Q: What chemical problem does this site on the bacterial hydrogenase maturation factor HypA pose for a nanobody?

A: It presents a strand edge beside a helix, with greasy side chains lying among glutamates. A binder must satisfy backbone hydrogen bonds, cover nonpolar surface and accommodate charge together. The structures and binding verdicts here all come from computation, with nothing measured.

Q: The target sequence is MHELPLTKSILEMAIKYAQRTDSRKVVTIVLRLGALRDIKKEWIQHYFNYISKGTIAEDAEILIIPDPIVCRCNDCGKDFEIDRDGYACEEILCPNCSTRNYTLISGTKFQIEGIEVI

The starting nanobody, numbered sequentially rather than by an antibody scheme, is QVQLQESGGGLVQAGGSLRLSCTYSGQTSDLFRFGWFRQAPGKERETVATIRRYKGSTQYADAVKGRFTISRDNAKDTVYLEMNSLKPEDTAVYYCASRYLFSRLDEYDNWGQGTQVTVSS

Predicted complex (target, then binder):
């Protein structure tokens, strides 16, 4: 469970950005979150609210944009998206050629993509 | 750079309607918010409506709530302002503006040239 260290990193980067821009408050933090990460997005906001108290980032909205699970078939070269729920329940095959020979190309991001301040 | 171009302004009678369009082009991947602003002669420019690129959140000035609607068409790279029940007080030059992902809420980085809206009584 890595939610707390990750949430602390988000807070630190947002405060640094606000300080660098001589701002008085962080309003929104835009976070790209990989669908493969075992992180509950509602918990990120809850943990952030707790650790941000007393800072210029107190209660900033964490706007989460998903980084979908995308694979590239090594046999046919086509990209295909995997539903996380389907991944847990079914064997995943390339929809074009039914091979298991594919490479993960997205779904693991965890990065700040934007910060709004005042 | 990002370019914004407004269109759809004109003269309309009180109670009428107009739709303003703002087409954006250039390096648009980092744009996060869009807004419509207006400036009447002798007055400071004021916010009319804003829309967030992701999750569609909108905000409106009190003077236009219930009469104006901001919307966005991602496929056409266009932001709209639908203005209904227009009043003479809505007469102004209307500007489209955009803000980047890393920005201050009260600062818009890119501005159009403006389009005149005149509402006659």
């Amino acid at each position: 469970m890595h939610e707390l260290p990750l949430t602390k990193s988000i807070l630190e980067m947002a405060i640094k950005y606000a300080q660098r821009t001589d701002s008085r408050k962080v309003v929104t933090i835009v976070l790209r979150l990989g669908a493969l990460r075992d992180i509950k997005k509602e918990w990120i906001q809850h943990y952030f609210n707790y650790i941000s108290k007393g800072t210029i980032a107190e209660d900033a909205e964490i706007l989460i944009i998903p980084d979908p699970i995308v694979c590239r078939c090594n046999d046919c070269g086509k990209d295909f998206e995997i539903d996380r729920d389907g991944y847990a329940c079914e064997e995943i095959l390339c929809p074009n050629c039914s091979t298991r020979n594919y490479t993960l190309i997205s779904g693991t991001k965890f990065q700040i993509e934007g910060i709004e301040v005042i | 750079q990002v370019q914004l171009q407004e269109s759809g302004g004109g003269l309309v009678q009180a109670g009428g309607s107009l739709r303003l369009s703002c087409t954006y082009s250039g390096q648009t991947s980092d744009l996060f918010r869009f807004g419509w602003f207006r400036q009447a002669p002798g007055k400071e420019r004021e916010t009319v409506a804003t829309i967030r690129r992701y999750k569609g959140s909108t905000q409106y000035a009190d003077a236009v709530k219930g009469r104006f609607t901001i919307s966005r068409d991602n496929a056409k790279d266009t932001v709209y302002l639908e203005m209904n029940s227009l009043k003479p007080e809505d007469t102004a030059v209307y500007y489209c503006a955009s803000r980047y992902l890393f920005s201050r809420l009260d600062e818009y980085d890119n501005w159009g040239q403006g389009t005149q809206v005149t509402v006659s009584s």

Each mutant is compared with the template, the best design so far. How does F32Y+L101K fare?

A: It ranks lower, with no reliable pose. In the starting binder, Phe32 rests on the target's Val30, Leu63 and Glu116, while Leu101 lies against its Glu113 and Gly114. Both swaps add polarity, but their effects cannot be separated.

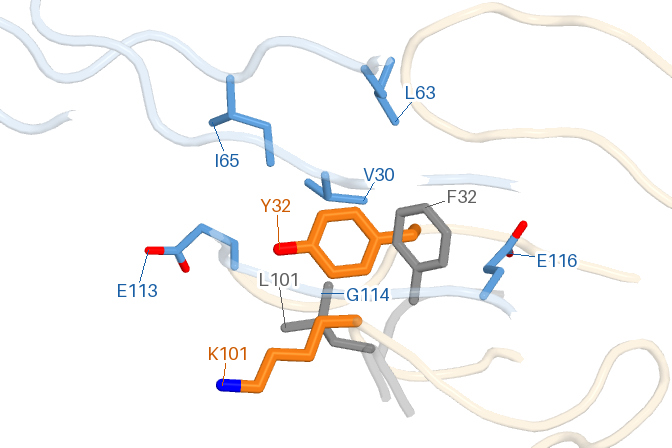
F32Y+L101K near target Val30, Leu63 and Glu113, with old side chains gray, new ones orange and target residues blue. Dashes in these pictures mark polar contacts in a single prediction; the text counts only contacts that most of the models share.

Q: What about R52N+S103G?

A: Computed binding goes up sharply, making this the template. In CDR2, Asn52 gives up arginine's salt bridge to target Glu61 and only grazes Leu63. In CDR3, Gly103 keeps serine's backbone hydrogen bonds to target Tyr17, Ile115 and Val117. Binder Arg99 gains packing on target Glu116, while binder Leu105 loses its hold on that residue and Val27. These contacts don't explain so large a gain.

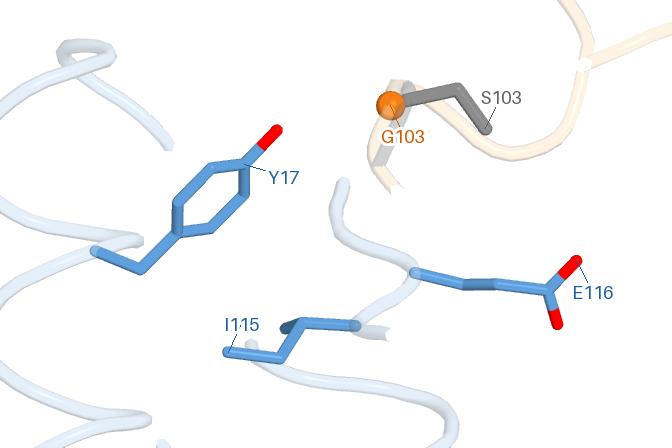
S103G beside target Tyr17, Ile115 and Glu116.

Q: And Y54F+F102I+G103S?

A: This ranks far lower, and its placement is uncertain. Binder Tyr54 touches target Ile65, while binder Phe102 nestles between the helix's Tyr17 and the strand from Ile112 to Ile115. Isoleucine may fill that space poorly, though the other swaps could contribute.

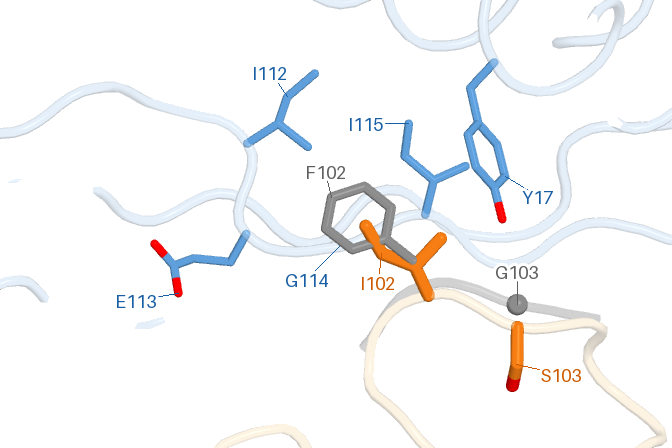
F102I+G103S near target Tyr17 and Ile112 to Ile115.

Q: What does F32Y+Y54A+L105E do?

A: It is expected to hurt badly. No dependable pose emerges, but alanine removes the ring that meets target Ile65, and glutamate puts charge where leucine covers target Ile118, near acidic Glu116.

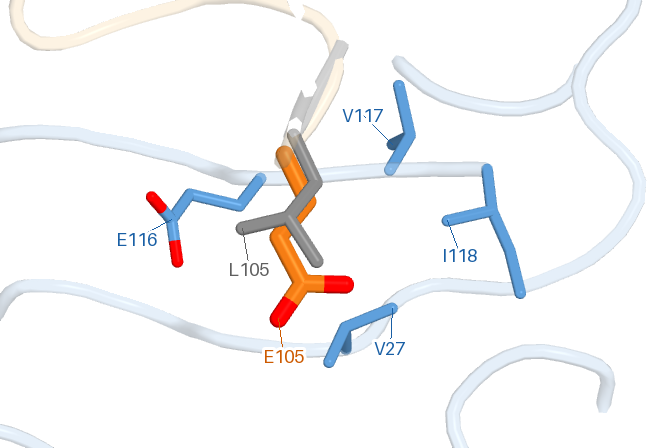
L105E beside target Val27, Glu116 and Ile118.

Q: How about L101G+G103S?

A: Computed binding drops steeply, leaving the pose unresolved. Binder residues 101 and 103 both hydrogen-bond to the backbone of target Ile115. Glycine at 101 removes packing on target Glu113 and might loosen this pairing, although serine's return may also matter.

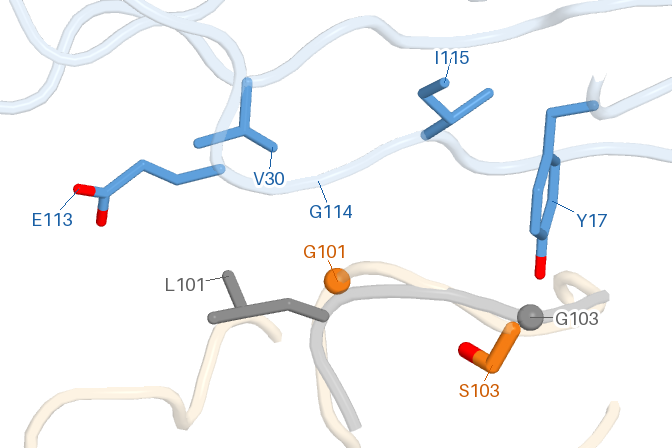
L101G+G103S near target Tyr17, Glu113 and Ile115.

Q: What happens with N52G+G103L?

A: The mutant ranks much lower, without a trustworthy pose. Binder Asn52 has little contact to lose, so suspicion falls on leucine crowding the spot where Gly103 meets the target's backbone.

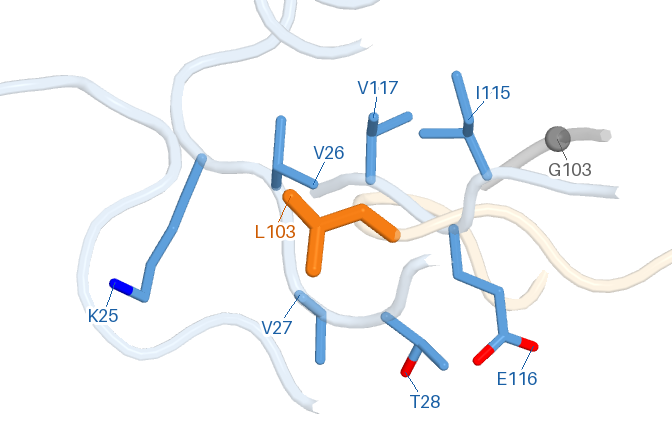
G103L overlaid on the earlier pose, near target Val27 and Ile115 to Val117.

Q: And K55F+L105G?

A: The pair is expected to hurt considerably, and the docking is unclear. In the template, Lys55 forms a salt bridge with target Glu61, which phenylalanine cannot do. Glycine at 105 also removes the side chain covering target Ile118.

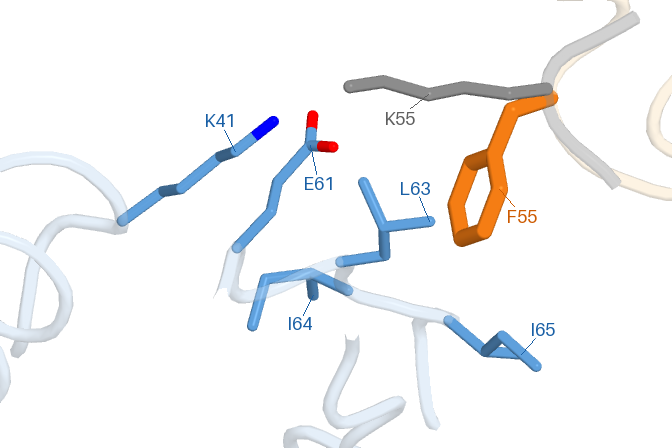
K55F near target Glu61, Leu63 and Ile65.

Q: What comes of F32Y+L101K+L105V?

A: Computed binding goes up, and this becomes the template. Binder Tyr32 keeps target Val30 and Glu116 but loses Leu63. Lys101 preserves the backbone bond to target Ile115 and adds a salt bridge to Glu113, despite the target's positive Arg32 nearby. Val105 retains the backbone bond to target Val117 and packs on Glu116 as well as Ile118. F32Y+L101K ranks lower in the starting design, so the accompanying changes seem to matter.

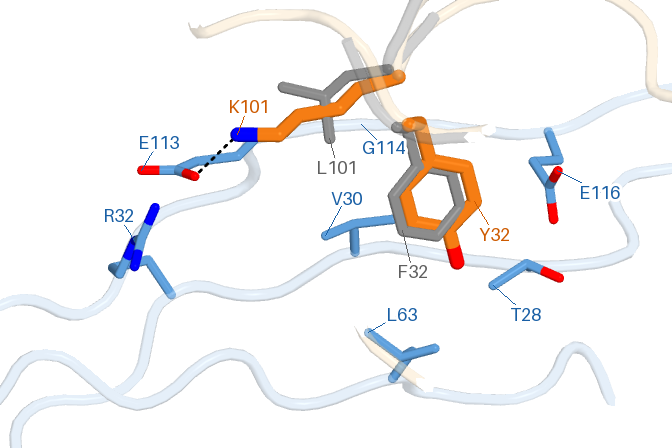
F32Y+L101K near target Val30, Arg32, Glu113 and Glu116.

Q: How does R33E+F102H+V105W compare?

A: It ranks far below the template, with no settled pose. Binder Arg33 in CDR1 forms a salt bridge with target Glu116, which glutamate would repel. Histidine also makes the ring at 102 more polar, and tryptophan may crowd target Ile118.

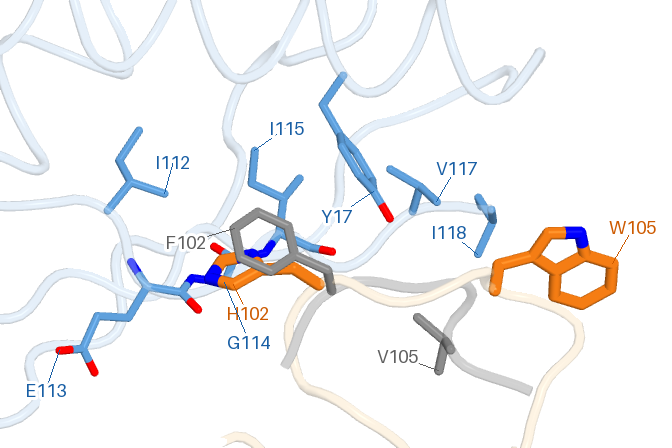
F102H+V105W overlaid on the earlier pose, near target Tyr17, Ile115 and Ile118.

Q: What about Y32F+G103R+R104Y?

A: Computed binding falls a long way, and the complex is ill defined. Binder Arg104 hydrogen-bonds to target Ser23 and the backbone of Thr21 and Asp22, a network tyrosine is unlikely to reproduce. Arginine at 103 adds bulk, while Y32F removes a hydroxyl.

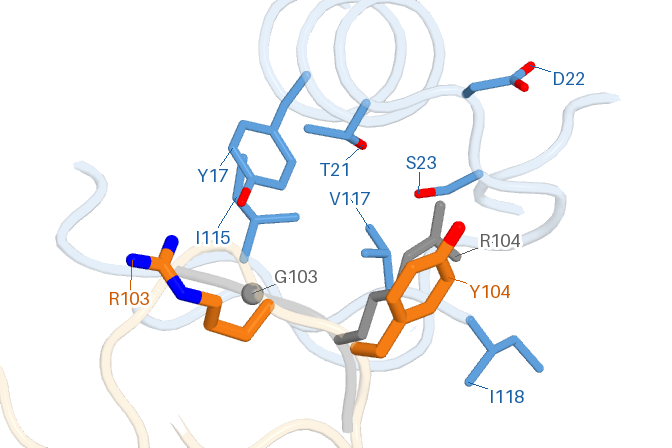
G103R+R104Y overlaid on the earlier pose, near target Tyr17, Thr21 and Ser23.

Q: And K55H alone?

A: That is expected to hurt greatly. Binder His55 still touches target Leu63, but the salt bridge to Glu61 disappears, as does binder Arg104's bond to target Asp22. Histidine is shorter and mostly neutral, which suggests that lysine's reach and charge matter.

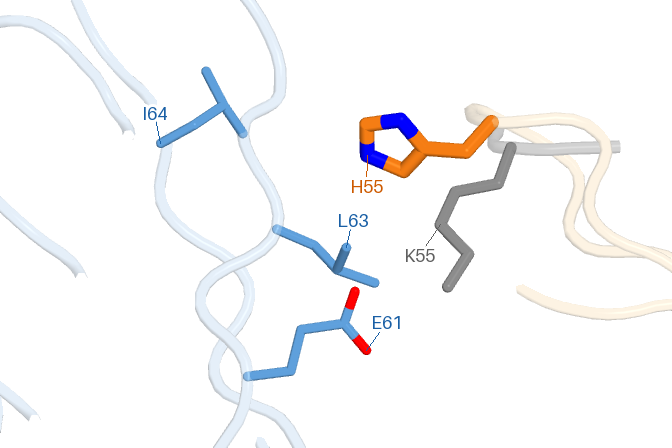
K55H beside target Glu61 and Leu63.

Q: Where does K101R+F102G+V105I land?

A: It ranks far lower and lacks a credible pose. The swaps at 101 and 105 preserve charge and greasiness, respectively, so losing the ring against target Tyr17 and Ile115 is the likeliest cause.

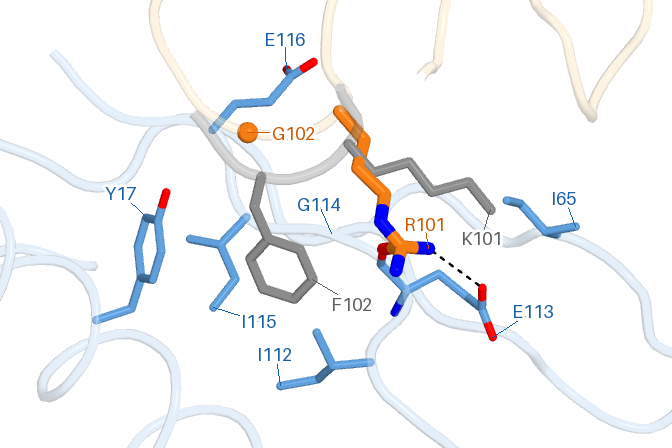
K101R+F102G near target Tyr17, Glu113 and Ile115.

Q: What does Y54F+K101G+G103S give?

A: Computed binding goes down markedly, with the pose in doubt. Glycine at 101 cannot form lysine's salt bridge to target Glu113. The binder also loses the hydroxyl at 54 and regains serine at 103, so the blame cannot be assigned.

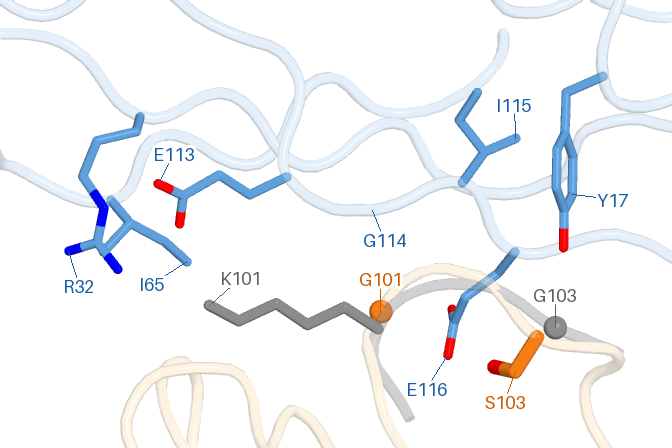
K101G+G103S near target Tyr17, Arg32 and Glu113.

Q: How about R104W?

A: It ranks much lower, and no firm placement is found. Tryptophan could cover target Val117, but it lacks arginine's flexibility and spread of hydrogen-bond donors. This lone swap suggests that the target's Thr21 to Ser23 stretch needs such a polar partner.

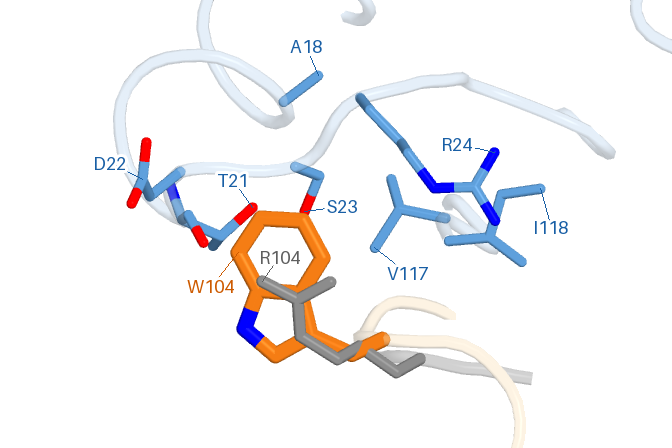
R104W overlaid on the earlier pose, near target Thr21, Asp22 and Ser23.

Q: And F102I+V105Y?

A: Together they are expected to hurt severely, leaving the orientation uncertain. Isoleucine replaces the flat ring beside target Tyr17, while tyrosine enlarges the compact side chain on target Ile118. Either could spoil the fit.

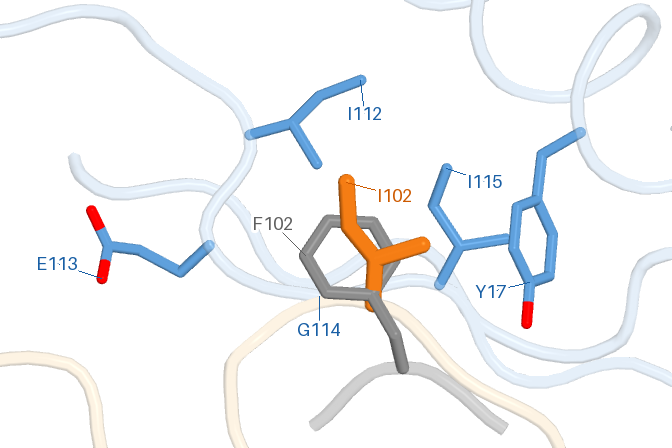
F102I near target Tyr17 and Ile112 to Ile115.

Q: What follows from R33E+K101D+G103K?

A: Computed binding plunges, and no convincing pose remains. Binder residues 33 and 101 turn negative opposite the target's Glu116 and Glu113, plausibly trading attraction for repulsion. Lysine at 103 may also obstruct backbone pairing.

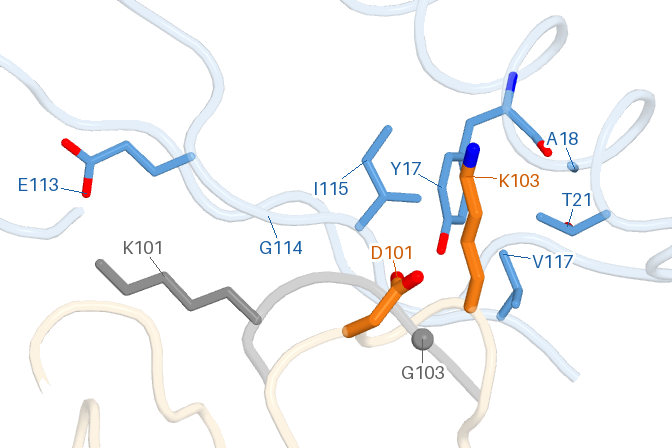
K101D+G103K overlaid on the earlier pose, near target Tyr17, Glu113 and Ile115.

Q: How does G103V+R104F do?

A: It ranks well below the template, without a clear pose. Phenylalanine's ring cannot donate arginine's hydrogen bonds to target Thr21, Asp22 and Ser23, and branched valine may crowd the neighbouring strand.

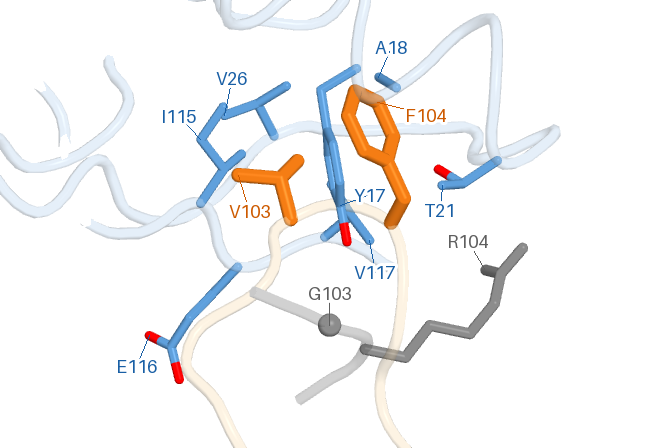
G103V+R104F overlaid on the earlier pose, near target Tyr17, Thr21 and Val117.

Q: What about Y32V?

A: Computed binding goes down substantially. Binder Val32 only brushes target Val30, Leu63 and Glu116, apparently too short to replace the ring. Binder Arg33 gains packing on target Glu116, but Phe102 loses target Ile112 and Val105 loses target Ile118.

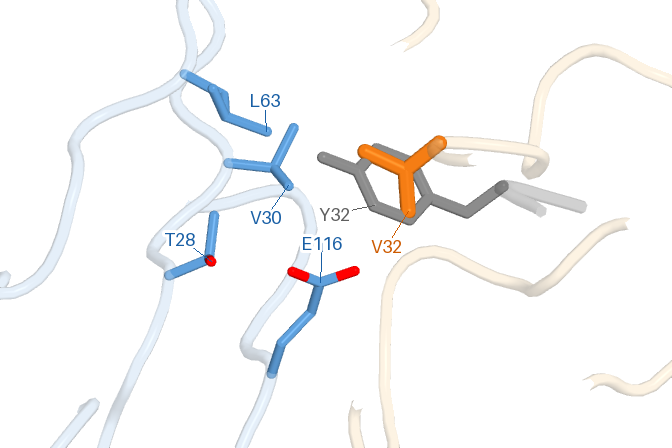
Y32V near target Val30, Leu63 and Glu116.

Q: And Y100G?

A: It is expected to help, and becomes the template. Neither tyrosine nor glycine at this CDR3 position makes a lasting contact with the target, so contacts don't explain the gain. The loop may settle more easily with glycine.

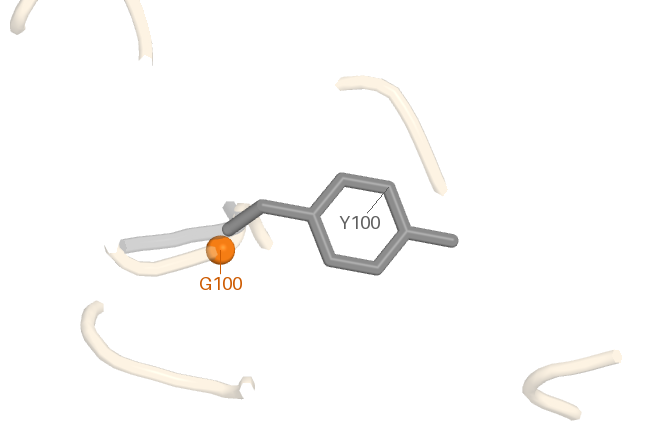
Y100G, with no target residue close enough to be drawn.

Q: Which design is best overall?

A: The one carrying F32Y+R52N+Y100G+L101K+S103G+L105V, which ranks far above the start and has a confidently predicted interface.

Its sequence is QVQLQESGGGLVQAGGSLRLSCTYSGQTSDLYRFGWFRQAPGKERETVATINRYKGSTQYADAVKGRFTISRDNAKDTVYLEMNSLKPEDTAVYYCASRGKFGRVDEYDNWGQGTQVTVSS

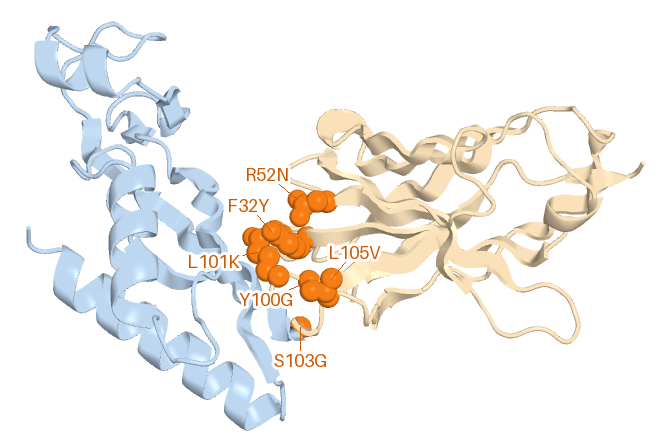
The final complex, with the target pale blue, the binder pale orange and side chains changed from the start as orange spheres.

Q: What does this target want from a binder?

A: The predictions favor a CDR3 that pairs its backbone with target Ile115 and Val117 through binder positions 101, 103 and 105. Around that pairing, they favor glycine at 100 and 103, phenylalanine at 102 beside target Tyr17, arginine at 104 for target Thr21 to Ser23, and a modest hydrophobe at 105 over target Ile118.

Binder rings at 32 and 54 cover the target's Val30, Leu63 and Ile65. Positive side chains meet its glutamates: Lys55 for Glu61, Lys101 for Glu113, and Arg33 and Arg99 for Glu116. Arginine at 52 appears dispensable.

Single swaps give the firmest support for Tyr32, Lys55, Gly100 and Arg104; the rest leans on contacts and combined swaps. The predictions argue against acids facing those glutamates, bulk at 103, aromatics at 104 or 105, and shrinking the rings at 32 or 102.